Side-chain choices in a nanobody against an oomycete BolA-like protein

A tryptophan sits in a loop just past the end of a strand on the target, a BolA-like protein from Oomycota. The site runs from this loop across neighboring strands to the flanking helices. All structures and binding effects here are computed predictions, not experimental findings.

Target sequence: MIITPTYLERKLAKTLGAYHVEAVDWSDGCKCRYSLLVVHDGFEGQGLLERHQSVYGYLREELVQIHALQLKTWTREQYLNKAKLLETSAQSTIEH

Starting nanobody: QVQLVESGGALVQPGGSLRLSCAASGRISSFLIMRWYRQAPGKEREWVAYIFIFADETLYEDSVKGRFTISRDDARNTVYLQMNSLKPEDTAVYYCAANRGRSVSDAAYWGQGTQVTVSS

Computed backbone of the complex, before any changes:
């Protein structure tokens, strides 16, 4: 199977029903090292281990080929708060 | 068009510390990932540290884990590499790179590099 950032994003959107997925291939060509941010309403009330196990369950076949996976799992609120903080930080840059 | 400029490279003794800077001409929040690479004489370029900008996550190559720290200052549009417990094996030209694409294999913006030499 051919794994790409787009493939992982689409799979989790369809299977887990994620609100947002951001996948980055940091493997420098082998397509075997990924960073995933998964945003899902179903993570509400779940601890970190529970969230990660859910994502791993949907990616069981892909994890055979992925040698390293950095995973971050957020609720929608966590995602929106982070996006707001980044917007505010960028706007505080002194303009010339 | 984005320019990246590295600075802070120097000659240091083994066990010493050094902090590299990578100043961007644009906002670093516009990138998905910023990276440090190094290239020793006669060797291929190798990754050192990555920072995923939105997720605010960091990754380190095994040989530098616990010794090097990548960080950022969004207000100054700058990424740093703090290098501690330096070894002769860390001698290299250090490069900063940034990607807007979802793969580090895609075209990236690169700096010109800064020389770090660790020698007694």
């Amino acid at each position: 199977m051919i794994i790409t950032p787009t493939y992982l994003e689409r799979k989790l959107a369809k299977t887990l029903g994620a609100y947002h997925v951001e996948a980055v291939d940091w493997s420098d060509g082998c397509k075997c090292r990924y960073s995933l941010l998964v945003v899902h309403d179903g993570f509400e009330g779940q601890g970190l281990l529970e969230r990660h196990q859910s994502v791993y369950g949907y990616l069981r076949e892909e994890l055979v080929q992925i040698h390293a996976l950095q995973l971050k799992t957020w609720t929608r609120e966590q995602y929106l708060n982070k996006a707001k903080l980044l917007e505010t930080s960028a706007q505080s840059t002194i303009e010339h | 068009q984005v320019q990246l400029v590295e600075s802070g490279g120097a000659l240091v003794q083994p066990g010493g510390s050094l902090r590299l800077s990578c100043a961007a001409s644009g906002r670093i929040s516009s990138f998905l990932i910023m990276r440090w690479y190094r290239q020793a004489p006669g060797k291929e370029r190798e990754w050192v540290a990555y920072i995923f900008i939105f997720a605010d996550e960091t990754l380190y190559e095994d040989s530098v884990k616990g010794r090097f720290t990548i960080s950022r200052d969004d207000a100054r549009n700058t990424v740093y590499l703090q290098m501690n417990s330096l070894k002769p094996e860390d001698t290299a030209v250090y490069y900063c790179a940034a990607n807007r694409g979802r793969s580090v294999s895609d075209a990236a913006y690169w700096g010109q590099g800064t020389q770090v030499t660790v020698s007694s």

Numbering is sequential along each chain, not by an antibody scheme. At the start, the binder's CDR2 lies across the target's strands, while its CDR3 pairs backbone to backbone with target Asp25, beside that tryptophan, Trp26. Every substitution is in the binder and is made on the current lead, the best design so far.

1. Imagine the starting design with serine in place of Val104, in CDR3. How would its affinity compare? It is predicted to be lower. Valine rests against target Trp26 and Asp28 and shares a backbone hydrogen bond with Asp25. The serine design cannot be placed reliably, but a small polar group probably covers the tryptophan poorly.

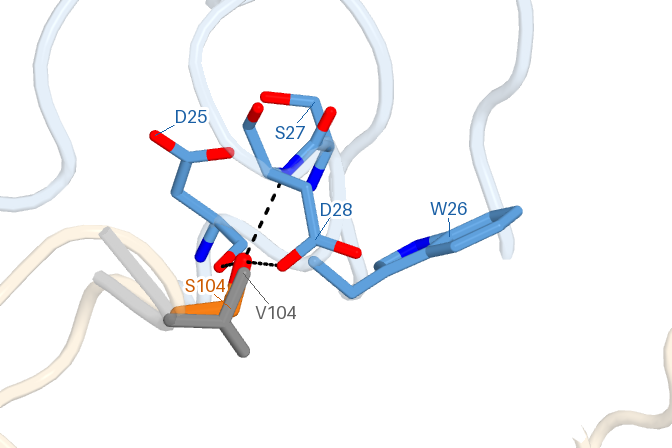
Serine (orange) in place of Val104 (gray), with target Asp25, Trp26 and Asp28 in blue. In every panel, a dashed line is a polar contact in that particular model; the text goes by what most predictions agree on, which may be fewer bonds.

2. Do tryptophan in place of Phe52 and isoleucine in place of Glu57, both in CDR2, weaken binding? No, predicted binding strengthens, and this becomes the current lead. The larger ring keeps target Val24 and Ser35, leaves Trp26, and reaches Glu22, Leu36 and Leu37. Isoleucine gives up a hydrogen bond to target Gln70 and a salt bridge to Lys72, but touches both and Ser35. Binder Ile33 also meets target Val24. Broader coverage of the strands may explain the pair's gain.

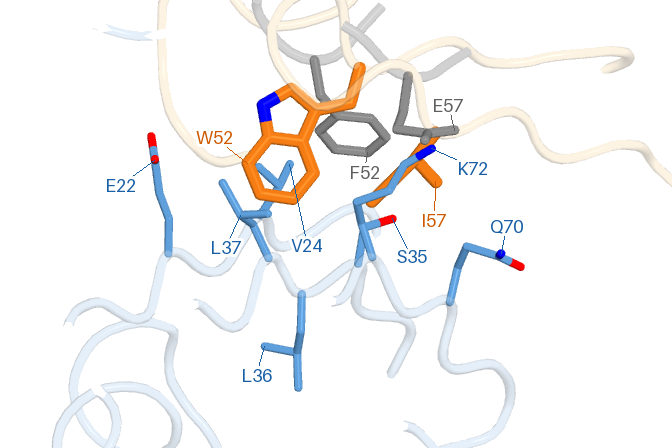
Tryptophan in place of Phe52 and isoleucine in place of Glu57, with target Val24, Ser35, Leu37 and Lys72.

3. Should we expect asparagine in place of Trp52 to boost binding? No, expect a steep decline. Tryptophan spans two target strands, from Glu22 and Val24 to Ser35, Leu36 and Leu37. No trustworthy arrangement emerges for asparagine, which is probably too small and polar for that surface.

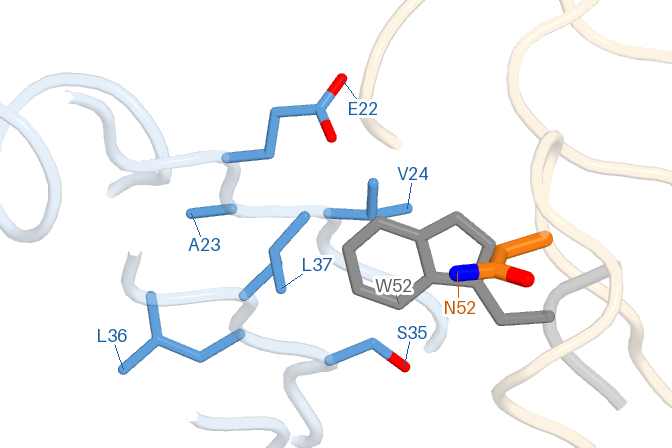
Asparagine in place of Trp52, with target Glu22, Val24 and Leu37.

4. How does binding shift, if at all, with lysine in place of Trp52 and phenylalanine in place of Val104? The prediction shifts far downward. The old residues cover the target's strands and Trp26, respectively. The new complex is too uncertain to read, and this design alone cannot separate the two substitutions.

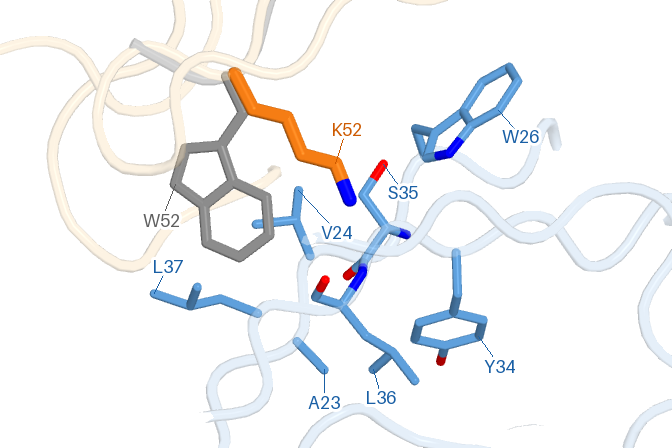
Lysine in place of Trp52, overlaid on the earlier design's pose, with target Val24, Ser35 and Leu37.

5. What is the predicted effect of phenylalanine in place of Val104 alone? Positive, and it is carried forward. Both residues bond to the backbone of target Asp25 and touch Trp26, but an aromatic ring may fit the indole better. This points to lysine as the likely problem in design 4.

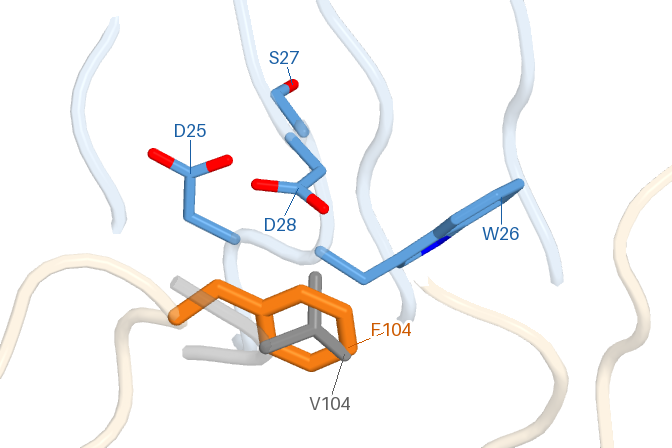
Phenylalanine in place of Val104, with target Asp25 and Trp26.

6. Suppose the current lead has tyrosine in place of Trp52. How would affinity compare? It is computed to be much lower. Tyrosine keeps target Glu22, Val24 and Leu37 and adds a hydrogen bond to Glu22, but loses Ser35 and Leu36. The indole's breadth seems to matter more than an extra polar bond.

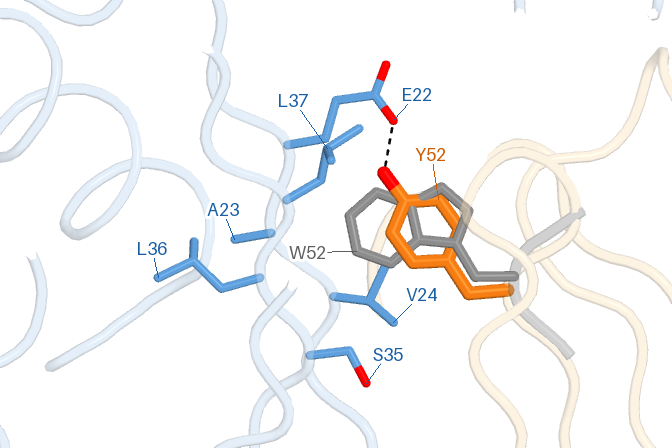
Tyrosine in place of Trp52, with target Glu22, Ser35 and Leu36.

7. Does methionine in place of Phe104 make a weaker binder? Yes, in the prediction. The contacts with target Asp25 and Trp26 persist, while binder Asp56 loses its salt bridge to target Lys82. A flexible chain may match the tryptophan less well than a flat ring does.

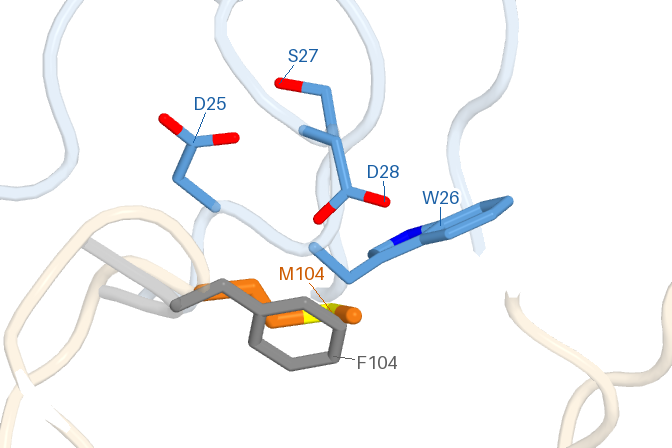
Methionine in place of Phe104, with target Asp25 and Trp26.

8. Should glutamine in place of Leu59, in CDR2, boost binding? Yes, a boost is predicted, giving a new current lead. Leucine touches target Trp26 and Gln70. Glutamine stays against Trp26 and hydrogen-bonds to Gln70, as the backbone of binder Thr58 now does too. These added bonds plausibly supply the gain.

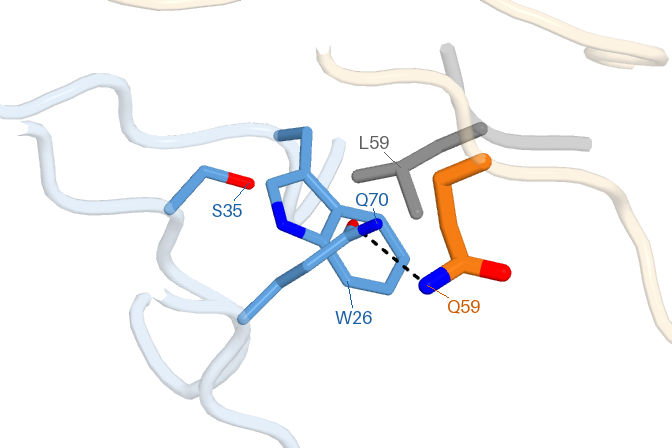
Glutamine in place of Leu59, with target Trp26 and Gln70.

9. Which way, if any, does binding move with leucine in place of Gln59 and proline in place of Phe104? Modelled binding moves sharply down. Leucine undoes the bonds just gained to target Gln70. Proline still touches target Asp25 and Trp26 but loses the backbone hydrogen bond, consistent with its lack of an amide hydrogen. Binder Asp56 also loses its links to target Lys72 and Lys82. Both substitutions probably contribute.

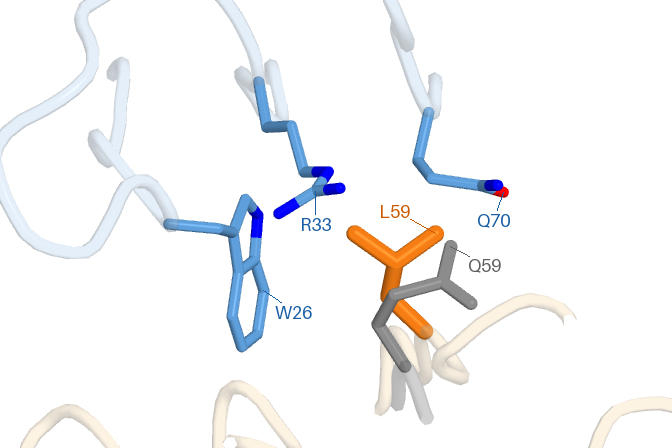
Leucine in place of Gln59, with target Trp26, Arg33 and Gln70.

10. What is the effect of valine in place of Phe104, in brief? Strongly negative, by prediction. Valine retains the contacts with target Asp25 and Trp26, but binder Gln59 loses its hydrogen bond to target Gln70. Since binder positions 59 and 104 both touch the target tryptophan, shrinking one may unsettle the other.

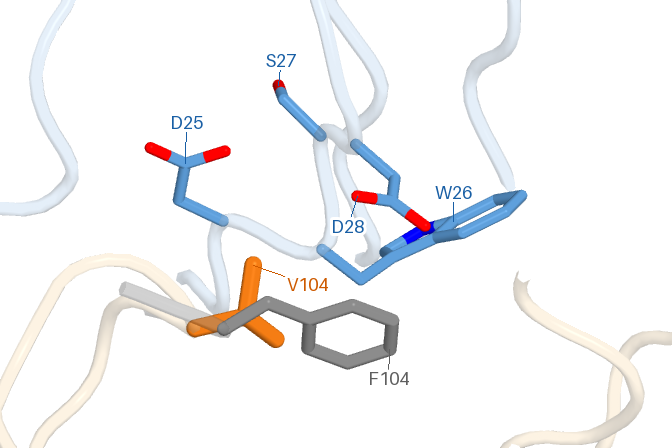
Valine in place of Phe104, with target Asp25 and Trp26.

11. Picture arginine in place of Thr58, in CDR2, and asparagine in place of Ser103, in CDR3. How would affinity compare? Predicted affinity is lower. Arginine preserves the backbone bond to target Gln70. Serine sits against target Asp25, whereas asparagine only grazes it and Pro5. The salt bridge from binder Asp56 to target Lys82 also goes. Neither substitution can be singled out.

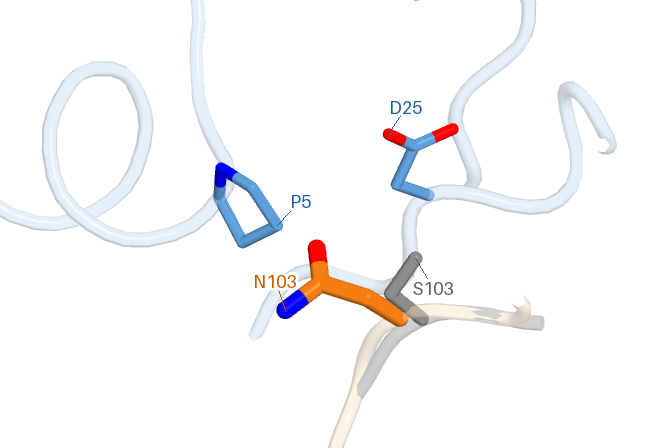
Asparagine in place of Ser103, with target Pro5 and Asp25.

12. Do lysine in place of Leu32, in CDR1, and methionine in place of Gln59 weaken binding? No, modelled binding is stronger, and both enter the current lead. Position 32 trades contact with target Val24 for a salt bridge to Glu22. Methionine lies against target Trp26 and Gln70, though the hydrogen bonds to Gln70 vanish. Binder Trp47 gains target Arg33, while binder Ile57 and Ser103 slip off target Gln70 and Asp25, respectively. The new charge pair and packing may together outweigh these losses.

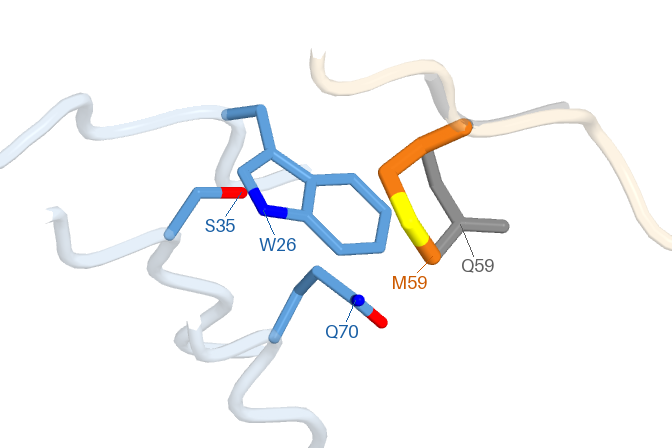
Methionine in place of Gln59, with target Trp26, Ser35 and Gln70.

13. Should we expect valine in place of Phe104 to help in this new setting? No, expect a decline. The contacts with target Asp25 and Trp26 again survive, so they do not explain it. Farther off, binder Tyr50 and Trp52 lose target Val24 and Ala23, respectively, suggesting an altered fit across the strands.

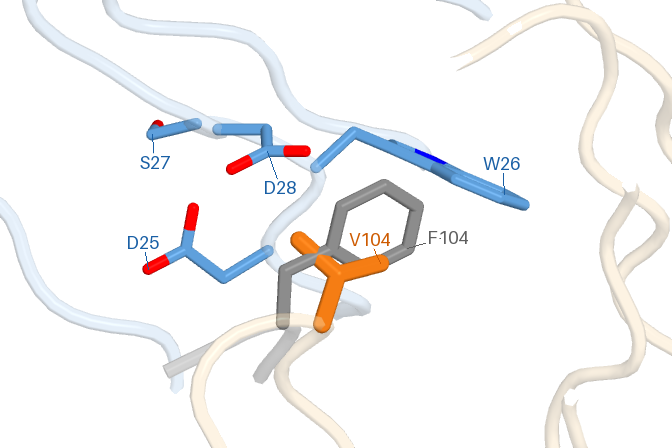
Valine in place of Phe104, with target Asp25 through Asp28.

14. Does binding shift with leucine in place of Asp56, in CDR2, and lysine in place of Arg102, in CDR3? The prediction shifts downward. Position 56 loses its backbone bond to target Lys72, and leucine only brushes that residue and Lys82. The new lysine keeps arginine's contact with target Pro5, salt bridge to Glu9 and backbone bond to Asp25, but lacks its hydrogen bond to Thr6. Either loss could matter.

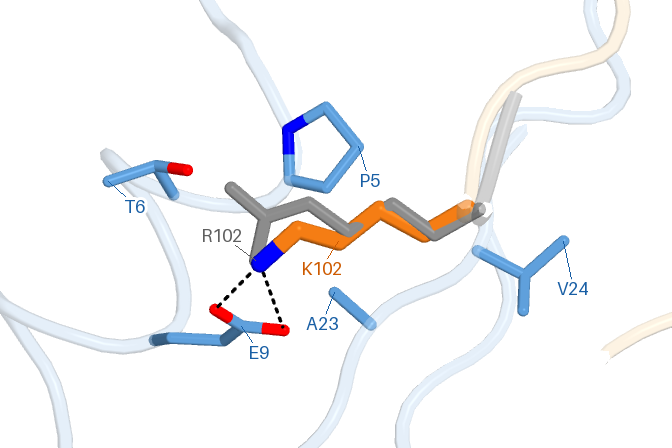
Lysine in place of Arg102, with target Pro5, Thr6 and Glu9.

15. What is the computed effect of glutamate in place of Ile57? Negative. Isoleucine nestles against target Ser35 and Lys72. Glutamate hydrogen-bonds to Ser35 and touches Gln70 and Lys72 without forming a salt bridge, while binder Ala55 and Asp56 lose their backbone bonds to target Lys72. Partly burying an unpaired charge may cost more than the new bond returns.

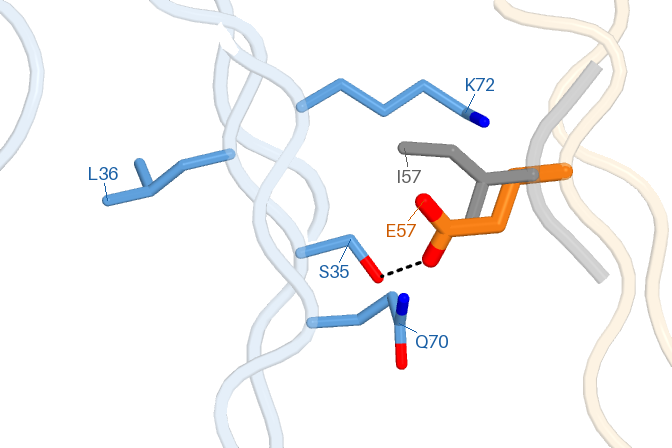
Glutamate in place of Ile57, with target Ser35, Gln70 and Lys72.

16. Imagine tyrosine in place of Arg27, in CDR1, and arginine in place of Trp52. How would affinity compare? It is predicted to be far lower. Position 27 goes from skimming target Thr93 to touching Ala90, Thr93 and Ile94, with a hydrogen bond to the Ala90 backbone. The new arginine bonds to target Glu22 and Ser35 but leaves Ala23, Leu36 and Leu37, and takes over binder Lys32's salt bridge. Losing the indole is the likelier cause, given designs 3 and 6, though it is not isolated here.

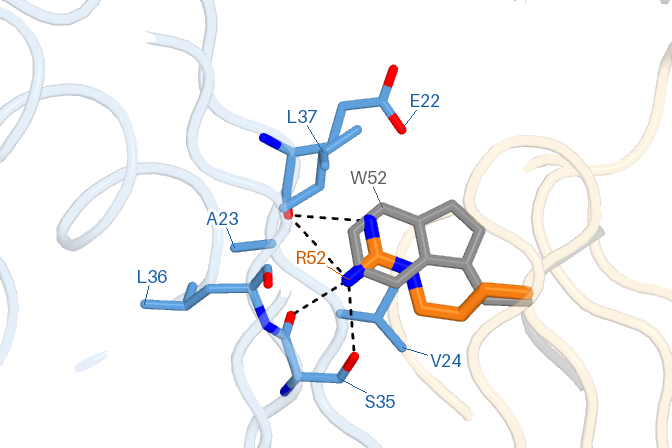
Arginine in place of Trp52, with target Glu22, Ser35 and Leu37.

The best of the series is design 12, predicted to bind far better than the start. It carries Lys32, Trp52, Ile57, Met59 and Phe104, and its interface is modelled with confidence.

Final sequence: QVQLVESGGALVQPGGSLRLSCAASGRISSFKIMRWYRQAPGKEREWVAYIWIFADITMYEDSVKGRFTISRDDARNTVYLQMNSLKPEDTAVYYCAANRGRSFSDAAYWGQGTQVTVSS

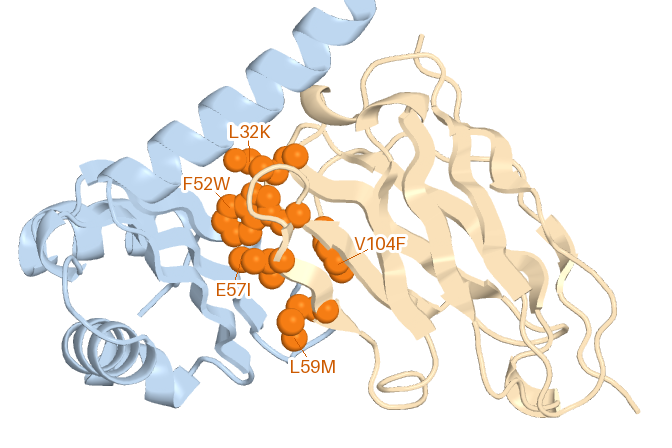
The final complex, with the target pale blue, the binder pale orange and side chains that differ from the start as orange spheres.

Against this target, the predictions favor a binder with two large aromatic side chains: tryptophan at 52, spanning the target's strands, and phenylalanine at 104, against target Trp26. They prefer isoleucine to glutamate at 57. At 59, glutamine improves on leucine, and methionine does better still when accompanied by a lysine at 32 that pairs with target Glu22.

The favored interface also keeps binder Arg102 beside target Thr6 and Glu9, and backbone bonds from CDR3 to target Asp25 and from CDR2 to target Lys72. Binder Phe54, never varied, lies between target Leu37 and Trp74 and the helix bearing Tyr79 and Leu86. The predictions argue against smaller or charged residues at binder position 52, against serine, valine, methionine and probably proline at 104, and against trading broad packing on the strands for extra polar bonds.